Q: How does a small helical protein grip a surface where greasy side chains lie among charged ones and loop backbone? That is the problem posed by this site on a TIGR02646 family protein from Pseudomonadota.

The target: MIYVFQDETKLPAGWLEKVAALRAALDQLDTKAKRKAYIDGRAAIWGEVKDALLEMSHNKCWYSEAPDAVSDWHVDHFRPKLRALDEDRTAHDGYPWLAFDWKNYRIAGSYPNSPHTDDHGTTRGKWDFFPLSPGSVRATWDQRSTANETVLLLDPASKTDPKLMTFDEEGLPLPVDPNNVIVKKRVETTVHLLYLDSPRLVAARKKKWREISELIEEYRLACPDTYEACTLQDHQRVVRLIAKLSEAAGPKAAYAATARACLRANDLSEFIGAIEEAAAA

The starting 66-residue binder: MKREKEQYLNLIKILMEQLDEDSPLYKKLREVFEKIKNVDDEEEFEKLFDEFSELVAEYRAFKAKR

A: It covers the greasy patches with its first and third helices and offers polar partners around them. Every structure and binding effect here is a computed judgment of a modelled interface, not a measurement.

Q: Would the binder mutant Tyr8→Phe/Phe49→Trp/Arg60→Thr bind better or worse than the start?

A: Far worse, by prediction. Originally Tyr8 and Phe49 meet the target's Val239, while Arg60 lies against its Tyr219 and Val238 and hydrogen-bonds to its Cys223 backbone. The mutant has no reliable placement, so blame can't be assigned. The start remains the working design.

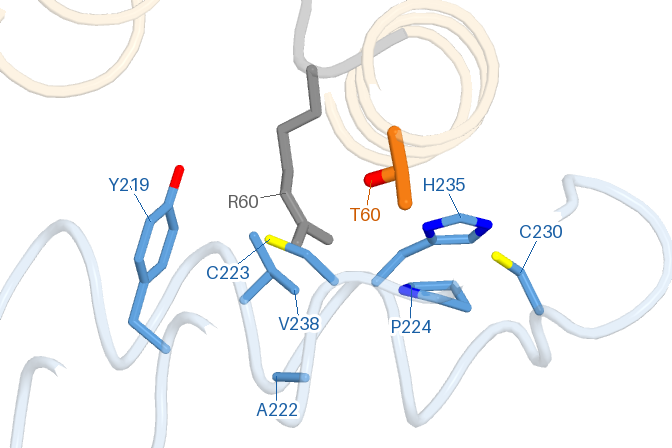
Arg60→Thr near the target's Tyr219, Cys223 and Val238, with the old side chain gray, the new one orange and target residues blue. Throughout, dashed lines are the polar contacts of just the one model drawn; a bond that most other predictions lack is treated as absent in the text.

Q: What's the verdict on Phe49→His/Ala57→Thr/Arg60→Tyr?

A: Unfavorable: much weaker predicted binding, with no trustworthy pose. Histidine makes position 49 more polar, and threonine may crowd the target's His235 where Ala57 fits, but neither effect is isolated.

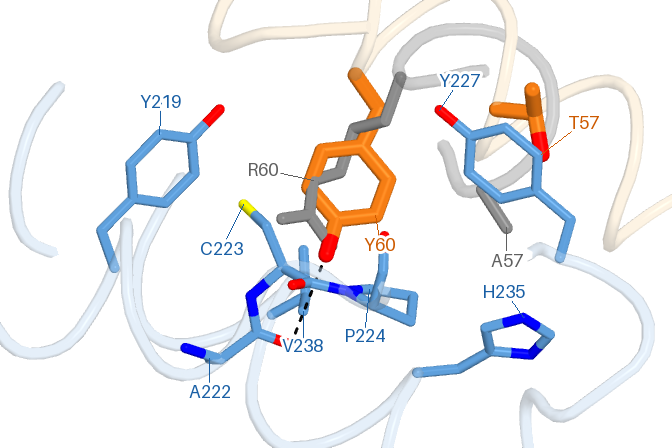
Arg60→Tyr and Ala57→Thr near the target's Tyr219, His235 and Val238.

Q: Does Gln18→Phe/Phe52→Gly/Ala64→Val strengthen the hold?

A: No, modelled binding falls sharply, and the binder's position becomes uncertain. Phenylalanine cannot make Gln18's hydrogen bond to the target's Glu270 backbone. Glycine removes Phe52's cover over the target's Val239 and may loosen the third helix.

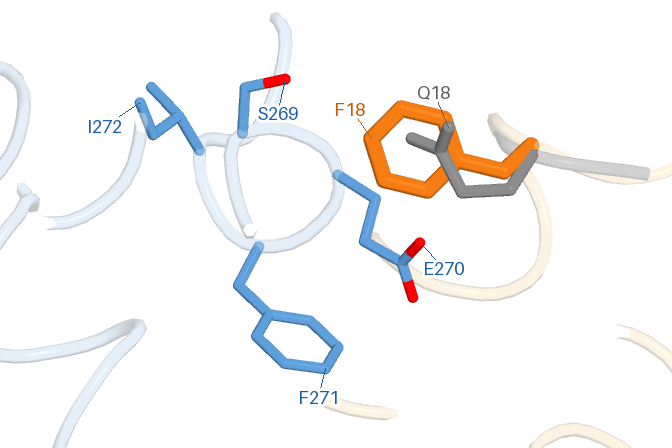
Gln18→Phe near the target's Glu270 and Phe271, with the mutant laid onto the earlier design's pose.

Q: Does Glu17→Ala/Asp50→Leu/Glu54→Asp make a weaker binder?

A: Yes, it is predicted to be far weaker, with no dependable docking. The mutations remove the groups that hydrogen-bond to the target, Glu17 to the Ala274 backbone and Asp50 to Gln236. They also shorten Glu54, which rests against the target's Leu232.

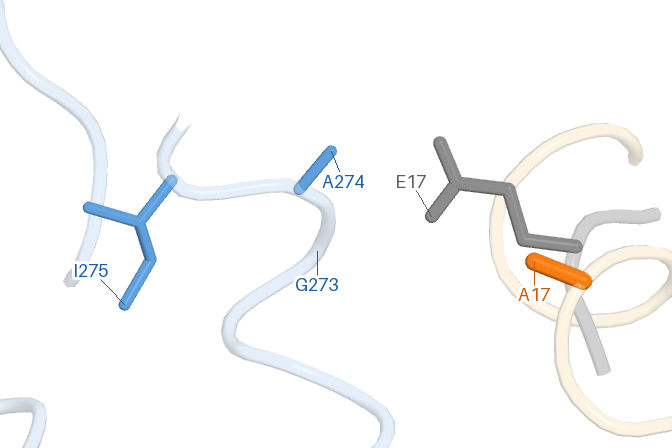
Glu17→Ala beside the target's Gly273, Ala274 and Ile275.

Q: True or false: Gln7→Val/Gln18→Arg/Asp50→Phe would outperform the working design.

A: False, it is expected to fall far short. On the target, Val7 gains Ala243, and Arg18 bonds to the backbone of Ser269, Glu270 and Ile272. However, Phe50 cannot keep the Gln236 hydrogen bond, and positions 50 and 54 both leave Leu232, losses that may outweigh the gains.

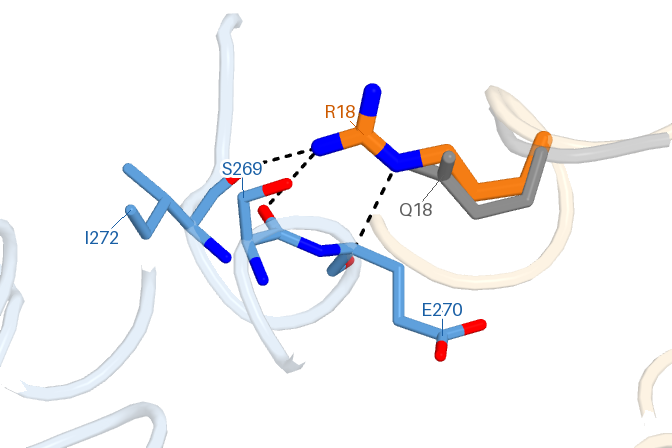
Gln18→Arg with the target's Ser269, Glu270 and Ile272.

Q: Is Phe49→Tyr better or worse?

A: Much worse in the prediction. The added hydroxyl bonds to the target's Gln236 backbone, but the ring loses the target's Arg240. Although Arg60 gains a backbone bond, Glu17 and Gln18 lose theirs, and Glu6 loses its salt bridge to the target's Lys252. Accommodating one hydroxyl seems to shift the whole binder.

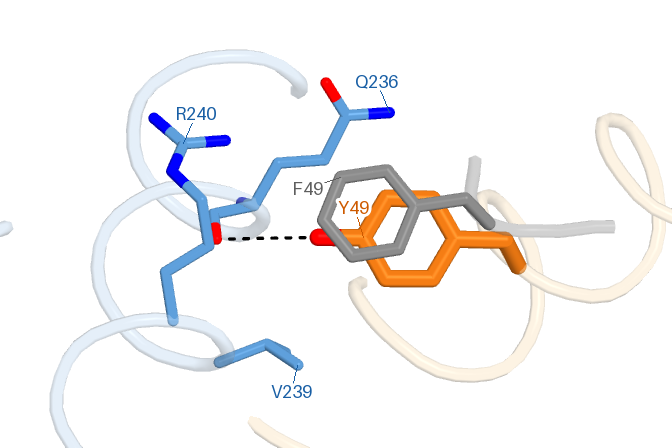
Phe49→Tyr against the target's Gln236, Val239 and Arg240.

Q: How does Gln18→Glu fare?

A: Unfavorably: computed binding weakens. Glu18 still touches the target's Glu270 but loses the backbone hydrogen bond. Glutamate lacks the amide's hydrogen donor and puts one negative charge beside another, which probably outweighs Tyr8's new contact with the target's Ala243.

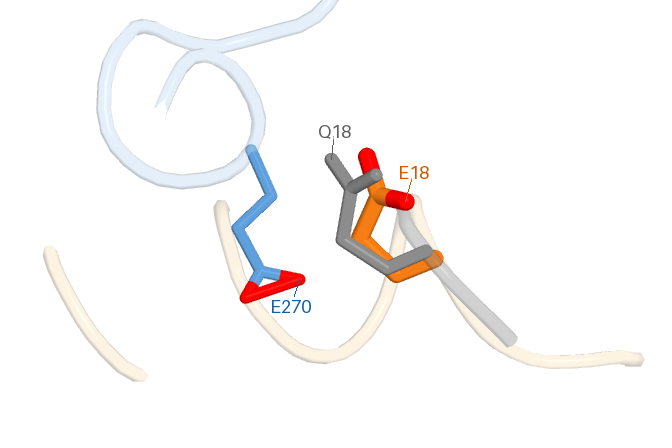
Gln18→Glu beside the target's Glu270.

Q: Does Ile14→Gln/Asp50→Phe/Arg60→Lys tighten the grip?

A: No, the predicted grip is far weaker. Gln14 leaves the target's Phe271, and Phe50 gives up the bond to the target's Gln236. Lys60 finds backbone partners in the target's Tyr219, Arg220 and Ala222, but the salt bridges from Arg3 and Glu6 to the target's Glu247 and Lys252 vanish.

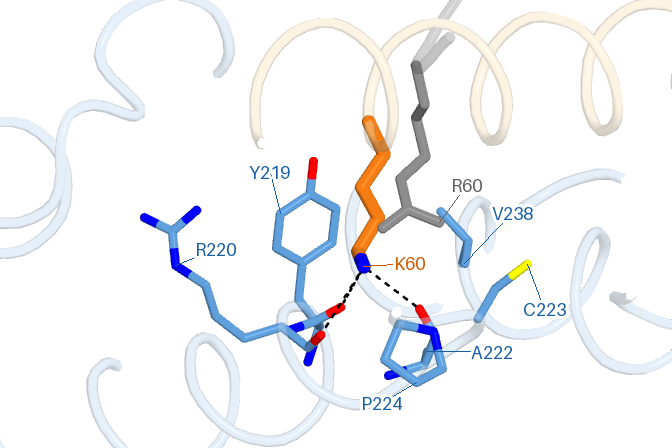
Arg60→Lys near the target's Tyr219, Arg220, Ala222 and Val238.

Q: Does Phe49→Leu/Ser53→Asp/Glu54→Ser weaken binding?

A: Yes, greatly, according to the prediction, which yields no credible pose. Leucine offers less surface than Phe49, aspartate puts a charge where Ser53 nestles against the target's His235 and Gln236, and Ser54 may not reach the target's Leu232. Any of these could contribute.

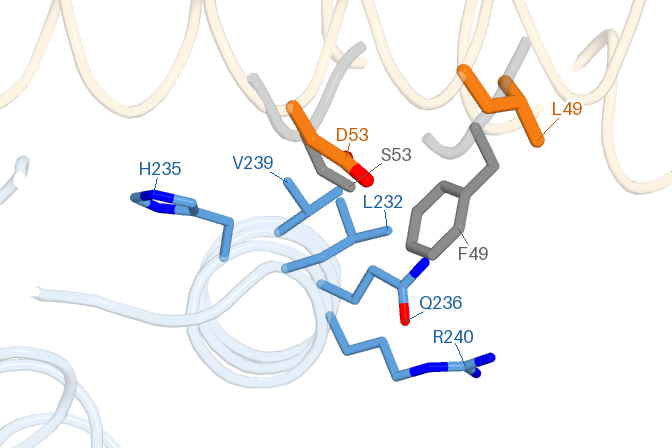
Ser53→Asp and Phe49→Leu near the target's His235, Gln236 and Val239.

Q: True or false: Arg60→Ala would beat the working design.

A: False, it is predicted to trail badly. Alanine makes no lasting target contact, so arginine's packing and backbone bond both go unreplaced.

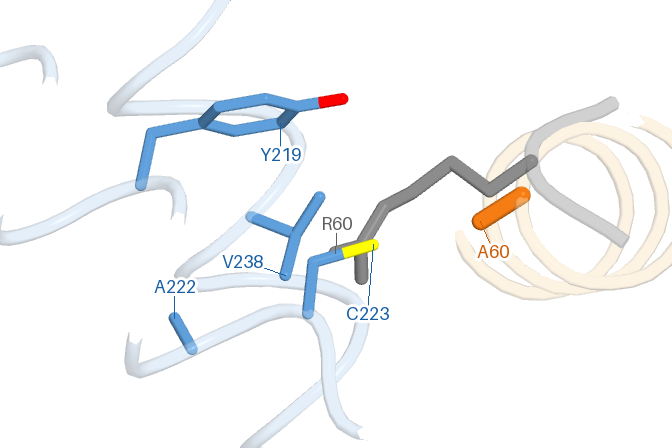
Arg60→Ala near the target's Tyr219, Cys223 and Val238.

Q: Would Val56→Asn bind better or worse?

A: Far worse, as modelled. Asn56 still meets the target's Val239, but an amide suits that greasy partner poorly. Glu17 and Gln18 also lose their backbone bonds, and Tyr59 stops resting against the target's Glu270, suggesting that the disturbance spreads.

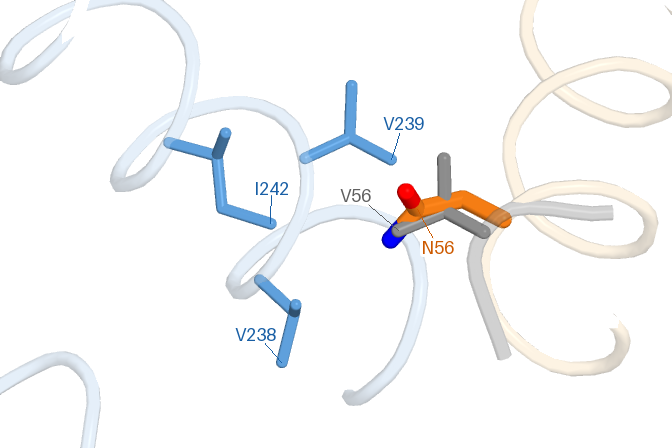
Val56→Asn near the target's Val238, Val239 and Ile242.

Q: What's the call on Gln7→Glu/Leu11→Met/Glu17→Thr?

A: Unfavorable, with a large predicted loss, and the binder docks differently. Met11 trades the target's Ile242 and Ala243 for its His235, Gln236 and Val239. Glu7 bonds to the target's Gln236, while Thr17 loses Glu17's hold on the target's loop. Which mutation drives the move is unclear.

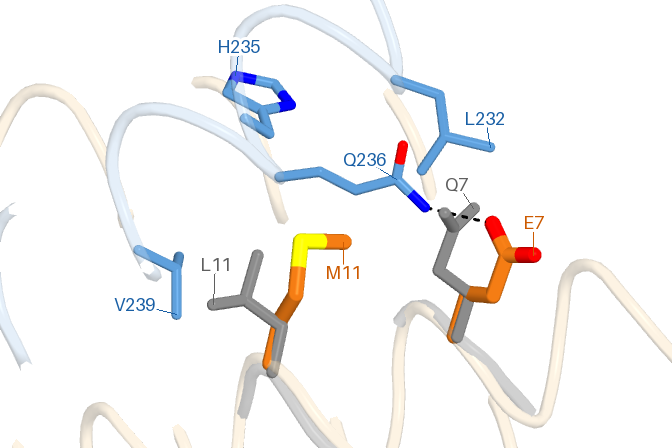
Leu11→Met and Gln7→Glu near the target's His235, Gln236 and Val239, with the old binder laid onto the new pose.

Q: Does Glu6→Asp/Val56→Ile/Ala64→Leu strengthen binding?

A: No, predicted binding gets weaker. Ile56 keeps the target's Val239 and Leu64 reaches its Tyr227, but the shorter Asp6 loses the salt bridge to its Lys252. That loss is a plausible cause, though not an isolated one.

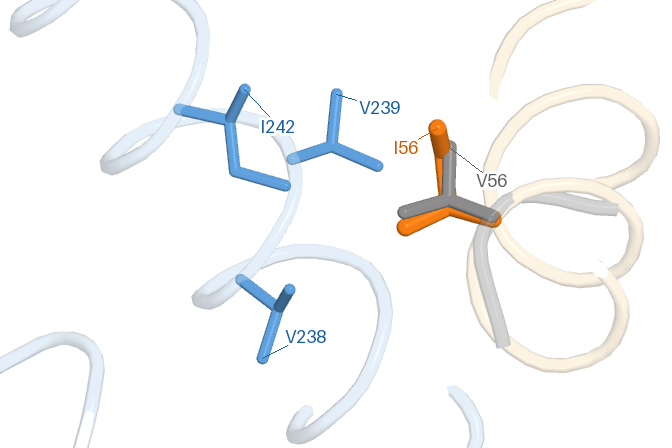
Val56→Ile near the target's Val238, Val239 and Ile242.

Q: Does Arg60→Leu make a weaker binder?

A: No, a stronger one by prediction, and it becomes the working design. Leucine gives up arginine's contacts and settles against the target's Ile242, while Tyr8 gains the target's Ala243. Since alanine fares badly here, the benefit probably comes from filling nonpolar space, beyond simply removing a charge.

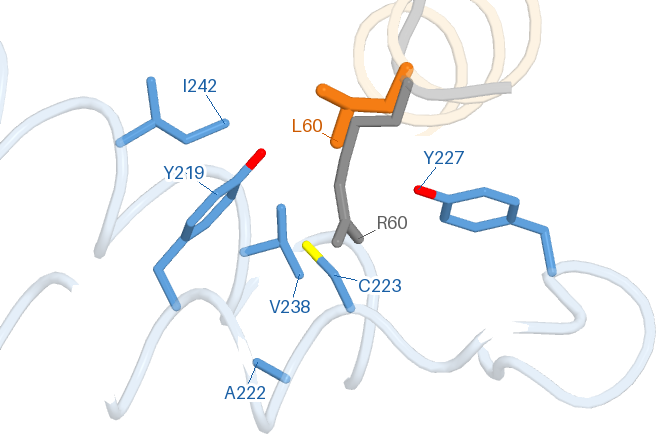
Arg60→Leu near the target's Tyr219, Tyr227, Val238 and Ile242.

Q: True or false: adding Leu15→Phe/Asp50→Pro/Glu54→Lys would outperform that design.

A: False, it is computed to do far worse, with no convincing placement. Phenylalanine may crowd the target's Phe271, which Leu15 touches. Proline removes Asp50's hydrogen bond and can distort a helix, and Lys54 reverses a charge. The working design keeps only Arg60→Leu.

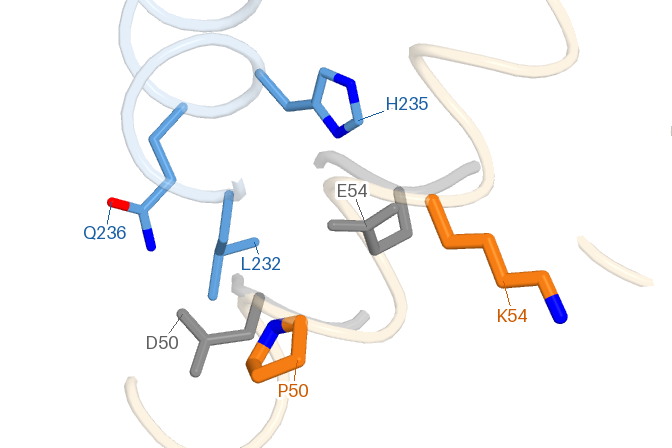
Asp50→Pro and Glu54→Lys near the target's Leu232, His235 and Gln236, with the mutant laid onto the earlier design's pose.

Q: Is adding Leu11→Met/Ile14→Val/Ala64→Lys better or worse?

A: Better; predicted binding improves, and all three are kept. Flexible Met11 retains the target's Ile242 and Ala243 and adds its Val239. Val14 preserves contact with the target's Phe271 and Gly273, and Lys64 only grazes its Pro224 and Tyr227. None earns sole credit, and Met11 also appears in the mutant that docks differently, so context seems to matter.

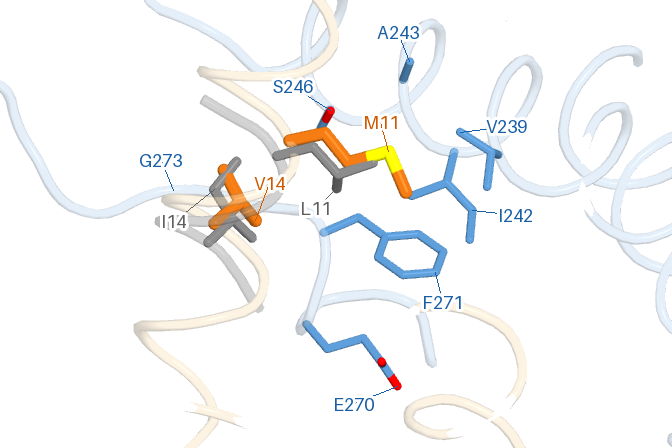
Ile14→Val and Leu11→Met near the target's Val239, Ile242, Ala243 and Phe271.

Q: Which design comes out best overall?

A: The one with Leu11→Met/Ile14→Val/Arg60→Leu/Ala64→Lys, whose interface is confidently modelled and predicted to bind better than the start.

Its sequence: MKREKEQYLNMIKVLMEQLDEDSPLYKKLREVFEKIKNVDDEEEFEKLFDEFSELVAEYLAFKKKR

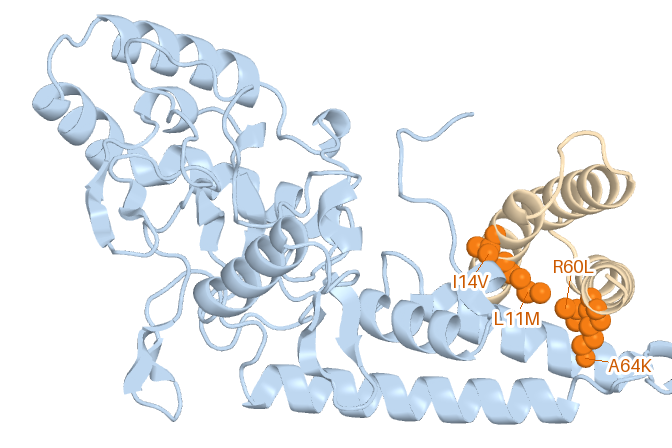
The whole final complex, with the target pale blue, the binder pale orange and side chains that differ from the start as orange spheres.

Q: What does this target want from a binder?

A: The predictions favor well-fitted nonpolar cover. The binder's Tyr8, Met11, Phe49, Phe52 and Val56 surround the target's Val239, Val14 and Leu15 meet its Phe271, and Leu60 touches its Ile242 and Tyr227. Small Ser53 and Ala57 sit against the target's His235.

Around that core, the favored design keeps polar links to the target: Arg3 and Gln7 to Glu247, Glu17 to the Ala274 backbone, Gln18 and Tyr59 to Glu270, Asp50 to Gln236, and Glu54 to His235.

The single mutations argue most clearly against a hydroxyl on the ring at binder position 49, an amide at 56, an acid at 18 and a side chain as small as alanine at 60. New hydrogen bonds appear to be a poor trade when they come with the loss of existing contacts.